Fitting a helical minibinder to archaeal ribosomal protein uS3

How can a small protein cover greasy side chains while accommodating the charges scattered among them? That is the problem posed by this site on archaeal uS3, a protein of the small ribosomal subunit. Its helices, strands and loops set aromatic and aliphatic groups beside arginines, lysines and glutamates, which are costly to pull out of water without a partner.

Target sequence: MVLIKRYFIKKAMVQTQIDEYLAKRFYRAGYAGVQIIQFPLGTRVIIYAERPAMIIGRRGETIRQLAAIFEHEFGLSNPQITVRRVENPDLNARVVASRIAVLLERGAYYRRVANVMARRVLNAGAIGVQIVISGKLRTERARYEKVRRGKVYTTGHQVEYMVDRAVMHVTLKPGVLGIEVMIVKPAKPSDYVRIKQPEEVKEFIEQVRSELEKARAAEAAAAVAQQGEVVGEAPNTPLEEQGQKQG

Starting binder, 64 residues with two helices: NSEIEEAVELFEEYEELAQKRLRRIARQMKRASGRNRRRLRRLYRREADVFEELAIDLENLLSQ

Here is the predicted structure of the unmutated complex.
């Protein structure tokens, strides 16, 4: 997921800070990610989680607290938060890592946890999965447990597969454990019989084109109204390119 | 996938114009009062909601 996800890399350092905050605080809710959209009158924050209710809280208490934190501590202007459910939580590396962390905190045996989660990820449709749990597991010595199932690509391949990777740390009594989850999913439907992604992409493109045409018409109408305001009525002004020099 | 790349490029163009339109509506709201300000606020919210839903749809497409 290199070239396609670059659209989101333009998001500022603030989005990374908010993502780190949410991941640490809400991993028990299955926090999967955040999308921040800045608008002129406010900021919309879209939080993705396995269990949205845990982020919303009783009567919205938690989500209101979050809005205050985003505004006061992270500097977001007039934040409005929406929480959405993750569609495929077993195919989300961060959600799987968070689930492993919760089970380890409850005392589950790390080898069993890793094997069970790896099998669940494959059963959900992943091409491959790798789970690494490292640290002082039950002794003073640093150790690790690695579970690898299916096809796991580490380097050198073209972006024909989507690799979702997450690293998480959890504090237990003997010390800090590291959890790394890597899930390989198909990026292209060419070899998949059941995927309808091309139709969904075409529908999305048509929707965006429709909205783009509306936006262009609105800009053209605004330009004509501005000229009419200055001169009274614009005579035969061509409806061509917008004057982009004055934003 | 060339279709996904097209979707991203098209959405980026839409984003630029949509944000410009929203800035214009926000400026108009600052100068407006009463019923006209409420009308502009509803228009702003509607257009922002459309943008948000398309941004969410794109994220879902990129996650698959």
């Amino acid at each position: 997921m290199v070239l396609i996800k670059r659209y989101f890399i333009k998001k500022a350092m603030v989005q990374t800070q908010i993502d780190e905050y949410l991941a640490k605080r809400f991993y028990r809710a299955g926090y999967a990610g955040v999308q921040i959209i800045q608008f002129p009158l406010g900021t919309r924050v879209i939080i993705y989680a396995e269990r949205p209710a845990m982020i919303i809280g009783r009567r919205g208490e938690t989500i209101r607290q979050l809005a205050a934190i985003f505004e006061h501590e992270f500097g977001l202007s007039n934040p409005q938060i929406t929480v959405r459910r993750v569609e495929n939580p077993d195919l989300n590396a961060r959600v799987v890592a968070s689930r492993i962390a919760v089970l380890l905190e409850r005392g589950a045996y790390y080898r069993r946890v890793a094997n069970v989660m790896a099998r669940r990820v494959l059963n959900a449709g992943a091409i491959g999965v790798q789970i690494v749990i490292s640290g002082k597991l039950r002794t003073e010595r640093a150790r690790y447990e690695k579970v690898r199932r299916g096809k796991v690509y580490t380097t050198g391949h073209q972006v024909e597969y989507m690799v979702d990777r997450a690293v998480m740390h959890v504090t237990l009594k003997p010390g800090v454990l590291g959890i790394e989850v890597m899930i390989v999913k198909p990026a292209k439907p060419s070899d998949y019989v059941r995927i309808k992604q091309p139709e969904e992409v075409k529908e999305f493109i048509e929707q965006v084109r429709s909205e783009l045409e509306k936006a262009r018409a609105a800009e053209a109408a605004a330009a004509v109204a501005q000229q009419g305001e200055v001169v009274g009525e614009a005579p035969n002004t061509p409806l061509e390119e917008q004057g982009q020099k004055q934003g | 996938n060339s279709e996904i790349e097209e979707a991203v490029e098209l959405f980026e163009e839409y984003e630029e114009l949509a944000q410009k339109r929203l800035r214009r509506i926000a400026r108009q709201m600052k100068r407006a009062s009463g019923r006209n300000r409420r009308r502009l606020r509803r228009l702003y919210r509607r257009e922002a909601d459309v943008f948000e839903e398309l941004a969410i749809d794109l994220e879902n497409l990129l996650s698959q």

Every structure and every change in binding here comes from a computational model judging predicted interfaces, and none is measured. Each mutant carries swaps in the binder and is compared with the design it is built from, the incumbent, meaning the best so far.

What does Tyr44Gln/Val50Asn, in the binder's second helix, do to the starting design?

Result: Computed binding falls steeply. Binder Tyr44 originally rests on target Pro40 and Leu41 and hydrogen-bonds to the Leu41 backbone, while binder Val50 touches target Glu211. The mutant cannot be placed reliably, so lost packing is only a plausible explanation.

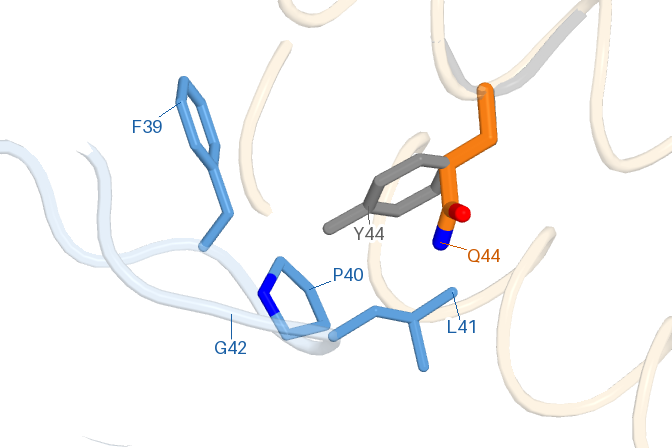
Tyr44Gln laid onto the earlier pose, with the old side chain gray, the new one orange, and target Phe39, Pro40, Leu41 and Gly42 blue. The close-ups each come from a single predicted structure, whose polar contacts are dashed; only those that persist from model to model count as bonds in the text.

How does Gln19Glu/Leu61Phe, one swap in each helix, fare?

Result: It badly underperforms the start in silico, with no trustworthy bound arrangement. Binder Gln19 hydrogen-bonds to the backbone of target Gln38 and lies against Phe39, while binder Leu61 meets target Glu200, Val201 and Phe204. A charge beside Phe39 or a bulkier group beside Phe204 could be responsible.

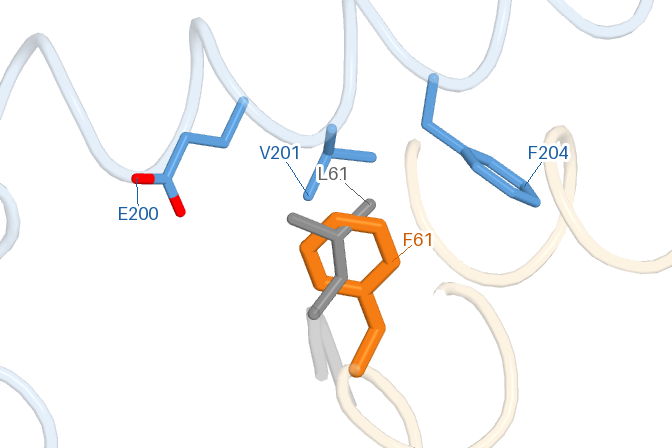
Leu61Phe with target Glu200, Val201 and Phe204.

What about Gln19Ser/Ser63Asp?

Result: Computed binding goes far down, and the mutant's placement is uncertain. Binder Ser63 only grazes the target, so suspicion falls on position 19, where serine may be too short to cover target Phe39. The added aspartate cannot be excluded.

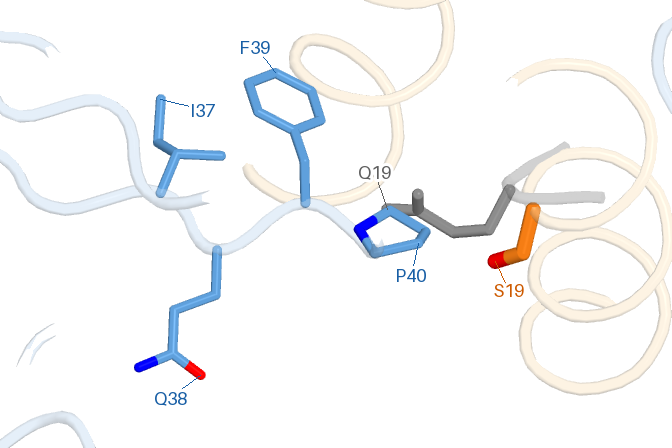
Gln19Ser with target Ile37, Gln38, Phe39 and Pro40.

What follows from Glu3Gln/Ala48Tyr?

Result: A large drop in computed binding leaves the start as incumbent. There, binder Glu3 touches target Lys202, and the small methyl of binder Ala48 sits against target Phe39. Tyrosine may not fit that space, though no dependable complex is available to show it.

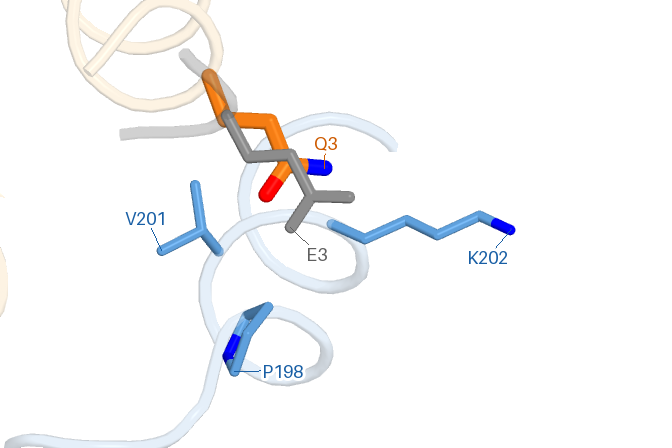
Glu3Gln with target Pro198, Val201 and Lys202.

How does the first helix respond to Glu3Leu/Arg21Tyr?

Result: Computed binding goes up, and this mutant becomes the incumbent. Binder Leu3 keeps the contact with target Lys202 and adds Val201 and Ile205, while binder Tyr21 touches target Ala218 as the arginine did. Wider coverage of a nonpolar helix face is a likely benefit, but neither swap is tested alone.

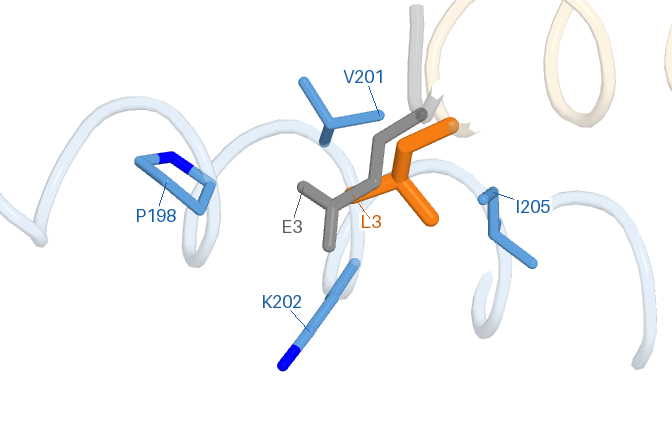
Glu3Leu with target Pro198, Val201, Lys202 and Ile205.

What happens with Gln19Met/Asn60Arg?

Result: The mutant outperforms the incumbent in silico, and both swaps carry forward. Binder Met19 gives up the backbone hydrogen bond but stays against target Phe39. Binder Arg60 forms a salt bridge with target Glu200, where asparagine had no regular partner. Either could help; alongside the glutamate and serine mutants, this suggests that position 19 suits a long, uncharged side chain.

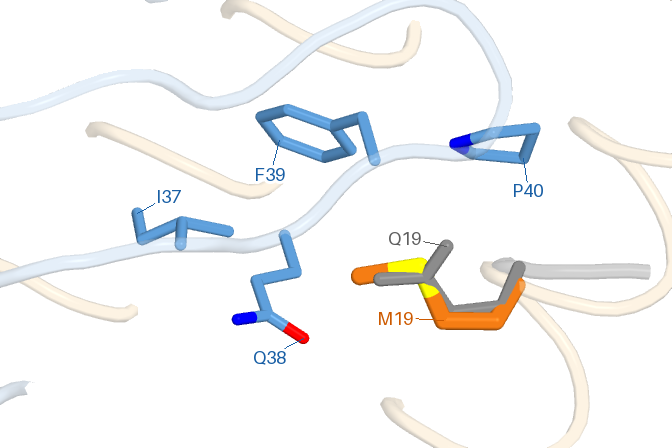
Gln19Met with target Ile37, Gln38, Phe39 and Pro40.

What comes of shrinking one side chain and enlarging another in Leu17Ala/Ala55Tyr?

Result: Computed binding is about level, so the incumbent stays. Binder Ala17 largely loses leucine's contact with target Ala215 and Arg216. Binder position 55 trades a backbone hydrogen bond to target Gln35 for packing against Phe8, Lys11 and Ile37. The gains and losses may cancel.

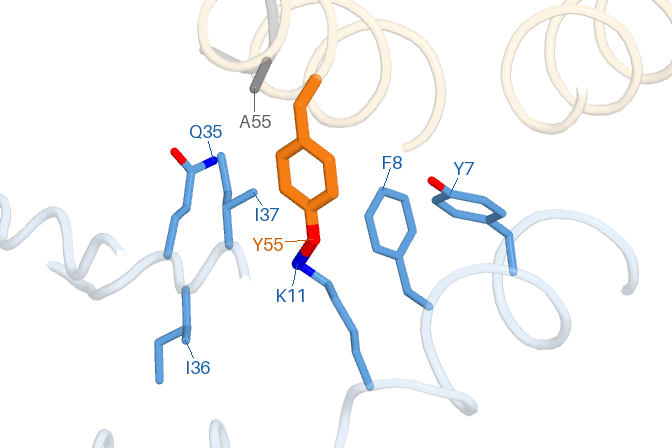
Ala55Tyr with target Phe8, Lys11, Gln35 and Ile37.

How does Phe11Trp/Arg39Glu compare?

Result: It roughly ties the incumbent in silico and is not kept. Binder Phe11 rests on target Phe204, whereas tryptophan only brushes it, and neighbouring binder Leu10 loses packing too. Binder position 39 has no lasting contact either way. The contacts do not explain why these losses cost so little.

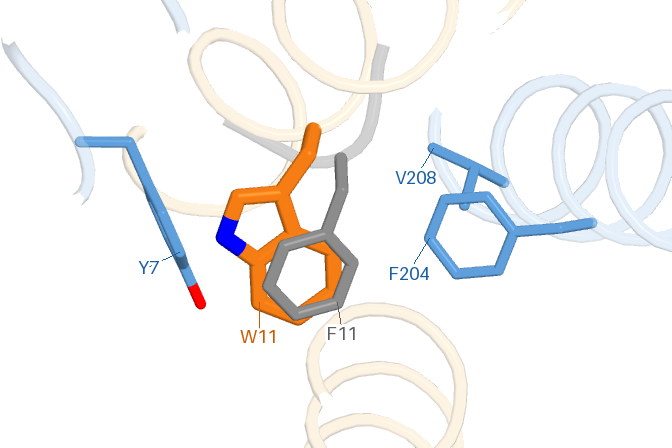
Phe11Trp with target Tyr7, Phe204 and Val208.

What is the effect of Ala32Leu/Ile56Gln, in the loop and second helix?

Result: Computed binding goes down. Binder position 32 makes no consistent contact in either form. Binder Ile56 lies against target Ile46 and Arg84, while glutamine instead hydrogen-bonds to target Gln35 and Tyr48, and the salt bridge from binder Glu53 to Arg84 disappears. The new hydrogen bonds probably fail to repay what is lost.

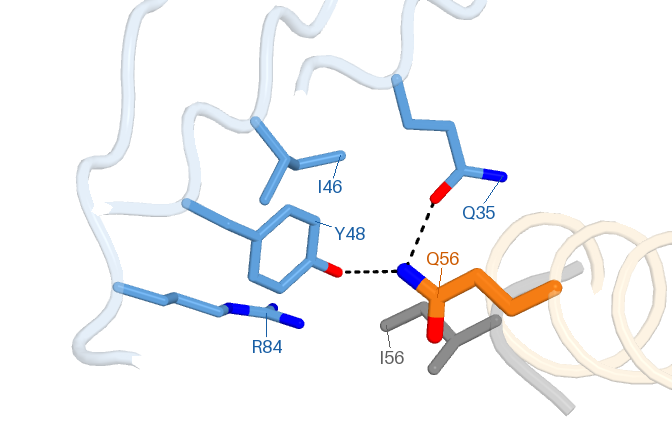
Ile56Gln with target Gln35, Ile46, Tyr48 and Arg84.

Where does Glu53Gln/Leu62Tyr land?

Result: With computed binding essentially unchanged, the incumbent remains. Binder Gln53 loses the salt bridge to target Arg84. Binder Tyr62 keeps leucine's contact with target Ile4 but drops Tyr7 and Phe8. That salt bridge therefore looks dispensable.

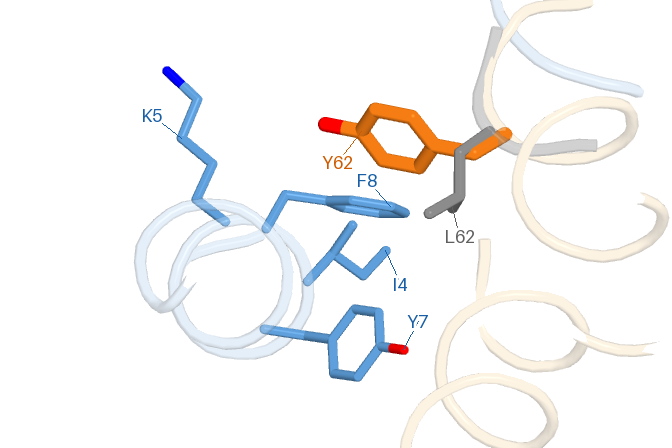
Leu62Tyr with target Ile4, Lys5, Tyr7 and Phe8.

What does Glu13Asn/Phe51Leu do?

Result: It underperforms in silico by a wide margin. Binder Asn13 loses glutamate's salt bridge to target Arg216 and most of its contact with Leu212. Binder Phe51 spans target Ile37 and Phe39, but leucine reaches only Phe39. Both shorter side chains seem to fall short of their partners, and their effects cannot be separated.

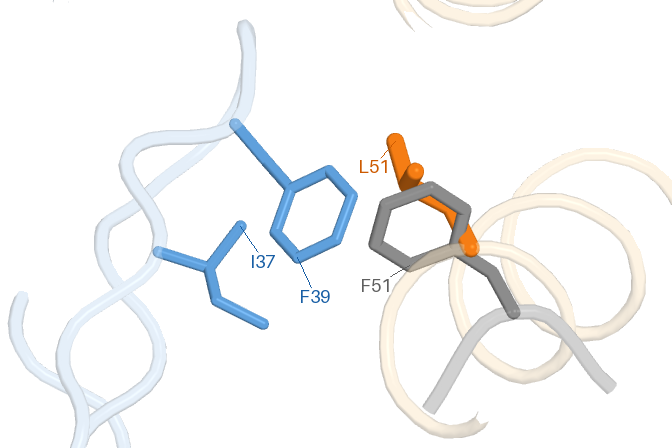
Phe51Leu with target Ile37 and Phe39.

How does Val50Lys/Glu52Thr, midway along the second helix, perform?

Result: Computed binding rises, giving a new incumbent. Binder Thr52 keeps contact with target Ile37, lets go of Ile46, and replaces a salt bridge to Arg44 with a hydrogen bond. Binder Lys50 touches target Glu211, as valine did, but lies near the like charge of target Lys214. The bridge from binder Glu53 to target Arg84 also goes. These contacts offer no clear reason for the gain.

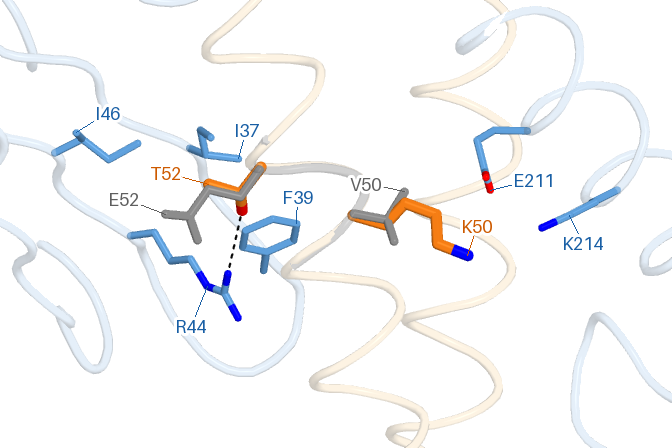
Val50Lys/Glu52Thr with target Ile37, Arg44, Ile46, Glu211 and Lys214.

What happens with Thr52Gly/Leu54Met?

Result: The mutant underperforms the incumbent in silico. Binder Gly52 loses the hydrogen bond to target Arg44 and scarcely reaches Ile37. Binder Met54 retains target Gln207, Val208 and Glu211 but loses leucine's contact with Phe204. Either loss could matter, as could glycine's tendency to loosen a helix.

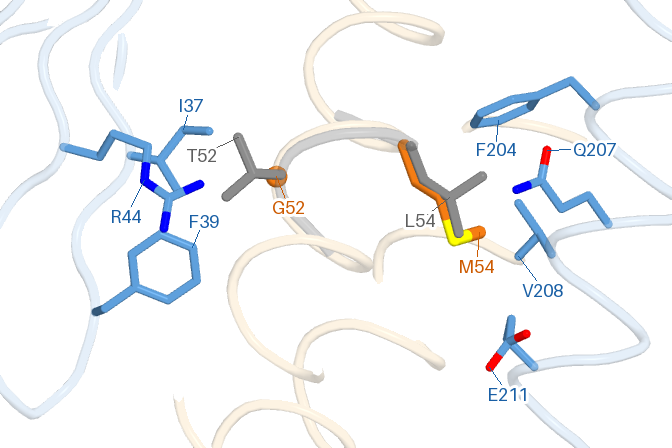
Thr52Gly/Leu54Met with target Ile37, Arg44, Phe204, Gln207, Val208 and Glu211.

And Glu9Val/Leu54Pro?

Result: Computed binding declines. Binder Val9 makes little of the contact glutamate had with target Leu3, and binder Pro54 only skims target Phe204, Gln207 and Val208. Proline also lacks the backbone hydrogen that a helix uses for bonding. Both replacements for binder Leu54 reduce contact with Phe204, hinting that this pairing matters.

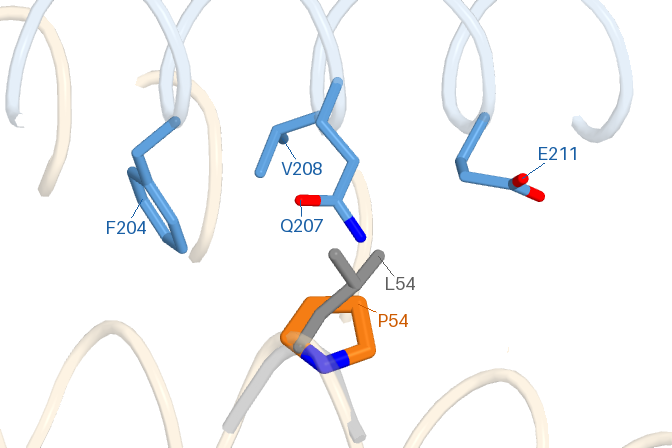
Leu54Pro with target Phe204, Gln207, Val208 and Glu211.

How does Glu5Val/Ala48Leu fare?

Result: Computed binding goes sharply down. Binder position 5 has little contact to lose. Binder Leu48 still meets target Phe39 and adds Arg44, but binder Leu22 comes off Phe39, binder Met29 comes off target Leu41, and binder Tyr44 loses its hydrogen bond. Together with the tyrosine mutant, this suggests that bulk at position 48 pries the surrounding interface apart.

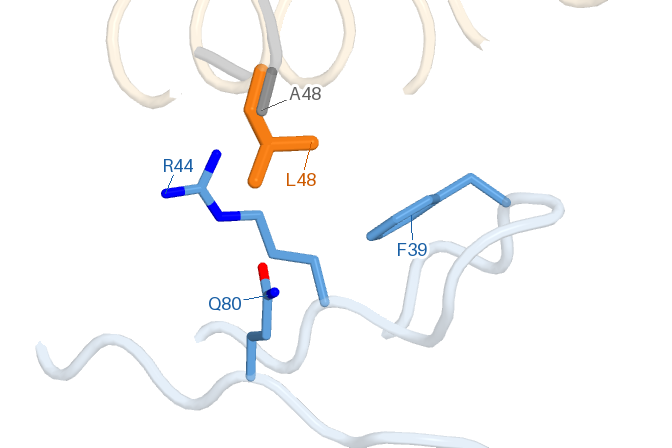
Ala48Leu with target Phe39, Arg44 and Gln80.

What comes of Tyr44Met/Phe51Leu?

Result: In silico, it falls far below the incumbent. Binder Met44 keeps neither tyrosine's packing nor its hydrogen bond with target Leu41, and binder Leu51 again misses target Ile37. Each position has now figured in separate large losses, which suggests that the aromatic residues matter without isolating either.

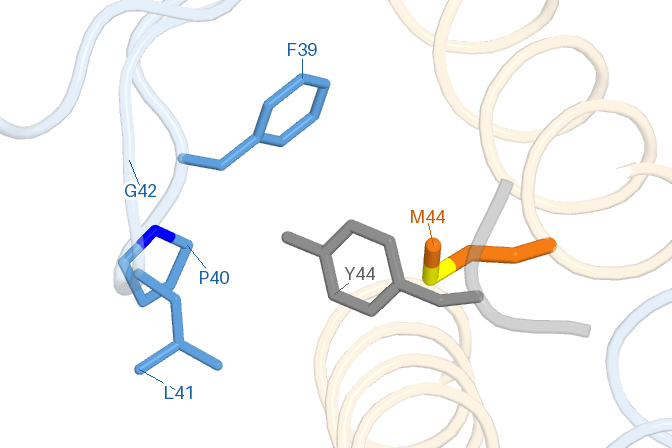
Tyr44Met with target Phe39, Pro40, Leu41 and Gly42.

What does Arg46Lys/Glu59Val change?

Result: Computed binding holds about steady, and the swaps are left behind. Binder Lys46 loses arginine's salt bridge to target Glu240, while binder Val59 keeps target Gln35 but loses Phe8. New contacts elsewhere, including a salt bridge from binder Glu15 to target Lys11, may compensate.

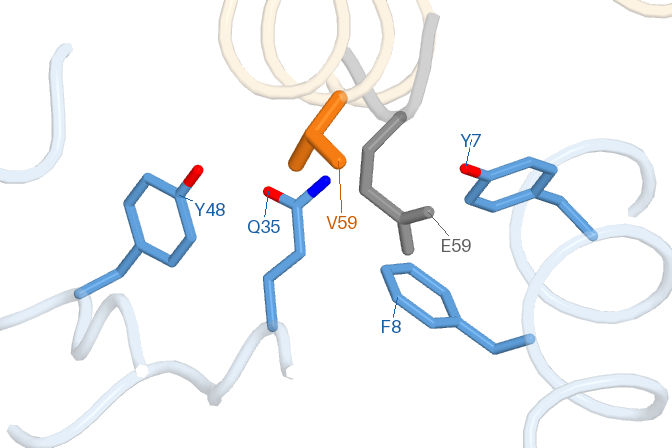
Glu59Val with target Tyr7, Phe8, Gln35 and Tyr48.

How does Leu3Ile/Lys50Arg compare?

Result: It performs much like the incumbent in silico and does not replace it. Binder Ile3 covers target Val201, Lys202 and Ile205, missing only Pro198. Binder Arg50 gains a salt bridge to target Glu211 and a hydrogen bond to Gln207, which binder Leu54 stops touching. The added polar contacts bring no evident net benefit in this pairing.

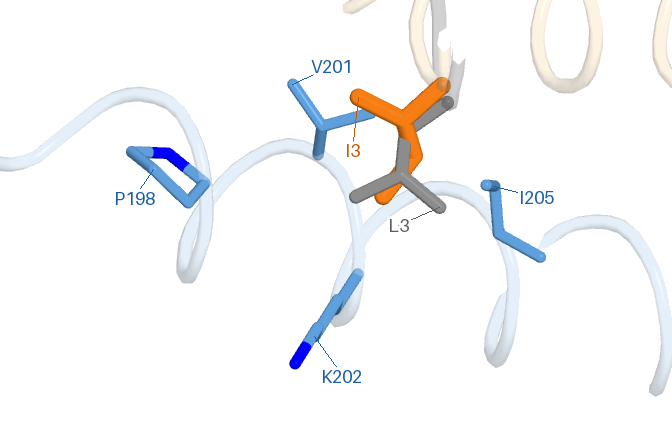
Leu3Ile with target Pro198, Val201, Lys202 and Ile205.

The best design overall is the incumbent carrying Glu3Leu/Gln19Met/Arg21Tyr/Val50Lys/Glu52Thr/Asn60Arg. It far outperforms the start in silico, and its interface is predicted with confidence. In this complex, binder Tyr21 lies against target Leu239 and hydrogen-bonds to its backbone.

Final sequence: NSLIEEAVELFEEYEELAMKYLRRIARQMKRASGRNRRRLRRLYRREADKFTELAIDLERLLSQ

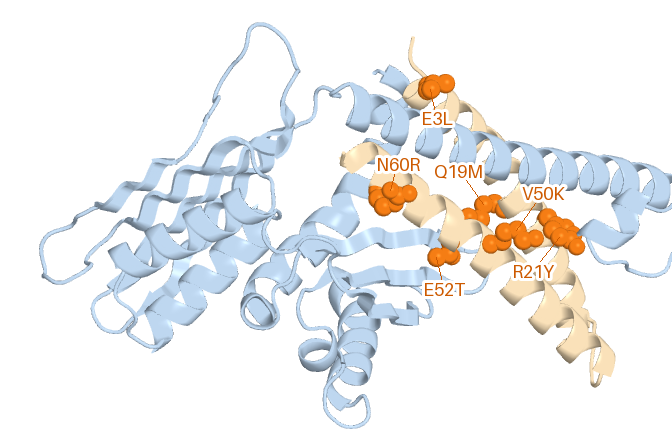
The whole final complex, with the target pale blue, the binder pale orange, and side chains that differ from the start as orange spheres.

What, then, does this target want? Because the swaps come in pairs, the preferences at single positions are inferences. Around target Ile37, Phe39, Pro40 and Leu41, the predictions favor a close fit: on the binder, tyrosine at 44 to pack and hydrogen-bond, phenylalanine at 51, a small residue at 48, and a long, uncharged one such as methionine at 19. Nearby, they favor binder Ile56 against target Ile46 and accept threonine at binder position 52.

Along the target helix bearing Val201, Phe204, Ile205 and Val208, the predictions favor nonpolar cover, with leucine or isoleucine at binder position 3 and leucine at 54, accompanied by binder Leu10, Leu58 and Leu61. The favored design also pairs binder Arg60 with target Glu200 and binder Glu13 with target Arg216, and either lysine or arginine serves at binder position 50. The salt bridges from binder positions 46 and 53 appear optional.

The predictions argue against bulk at binder position 48, removal of the rings at 44 and 51, a short or acidic residue at 19, and glycine or proline midway along the second helix. They also caution against giving up nonpolar packing simply to add hydrogen bonds.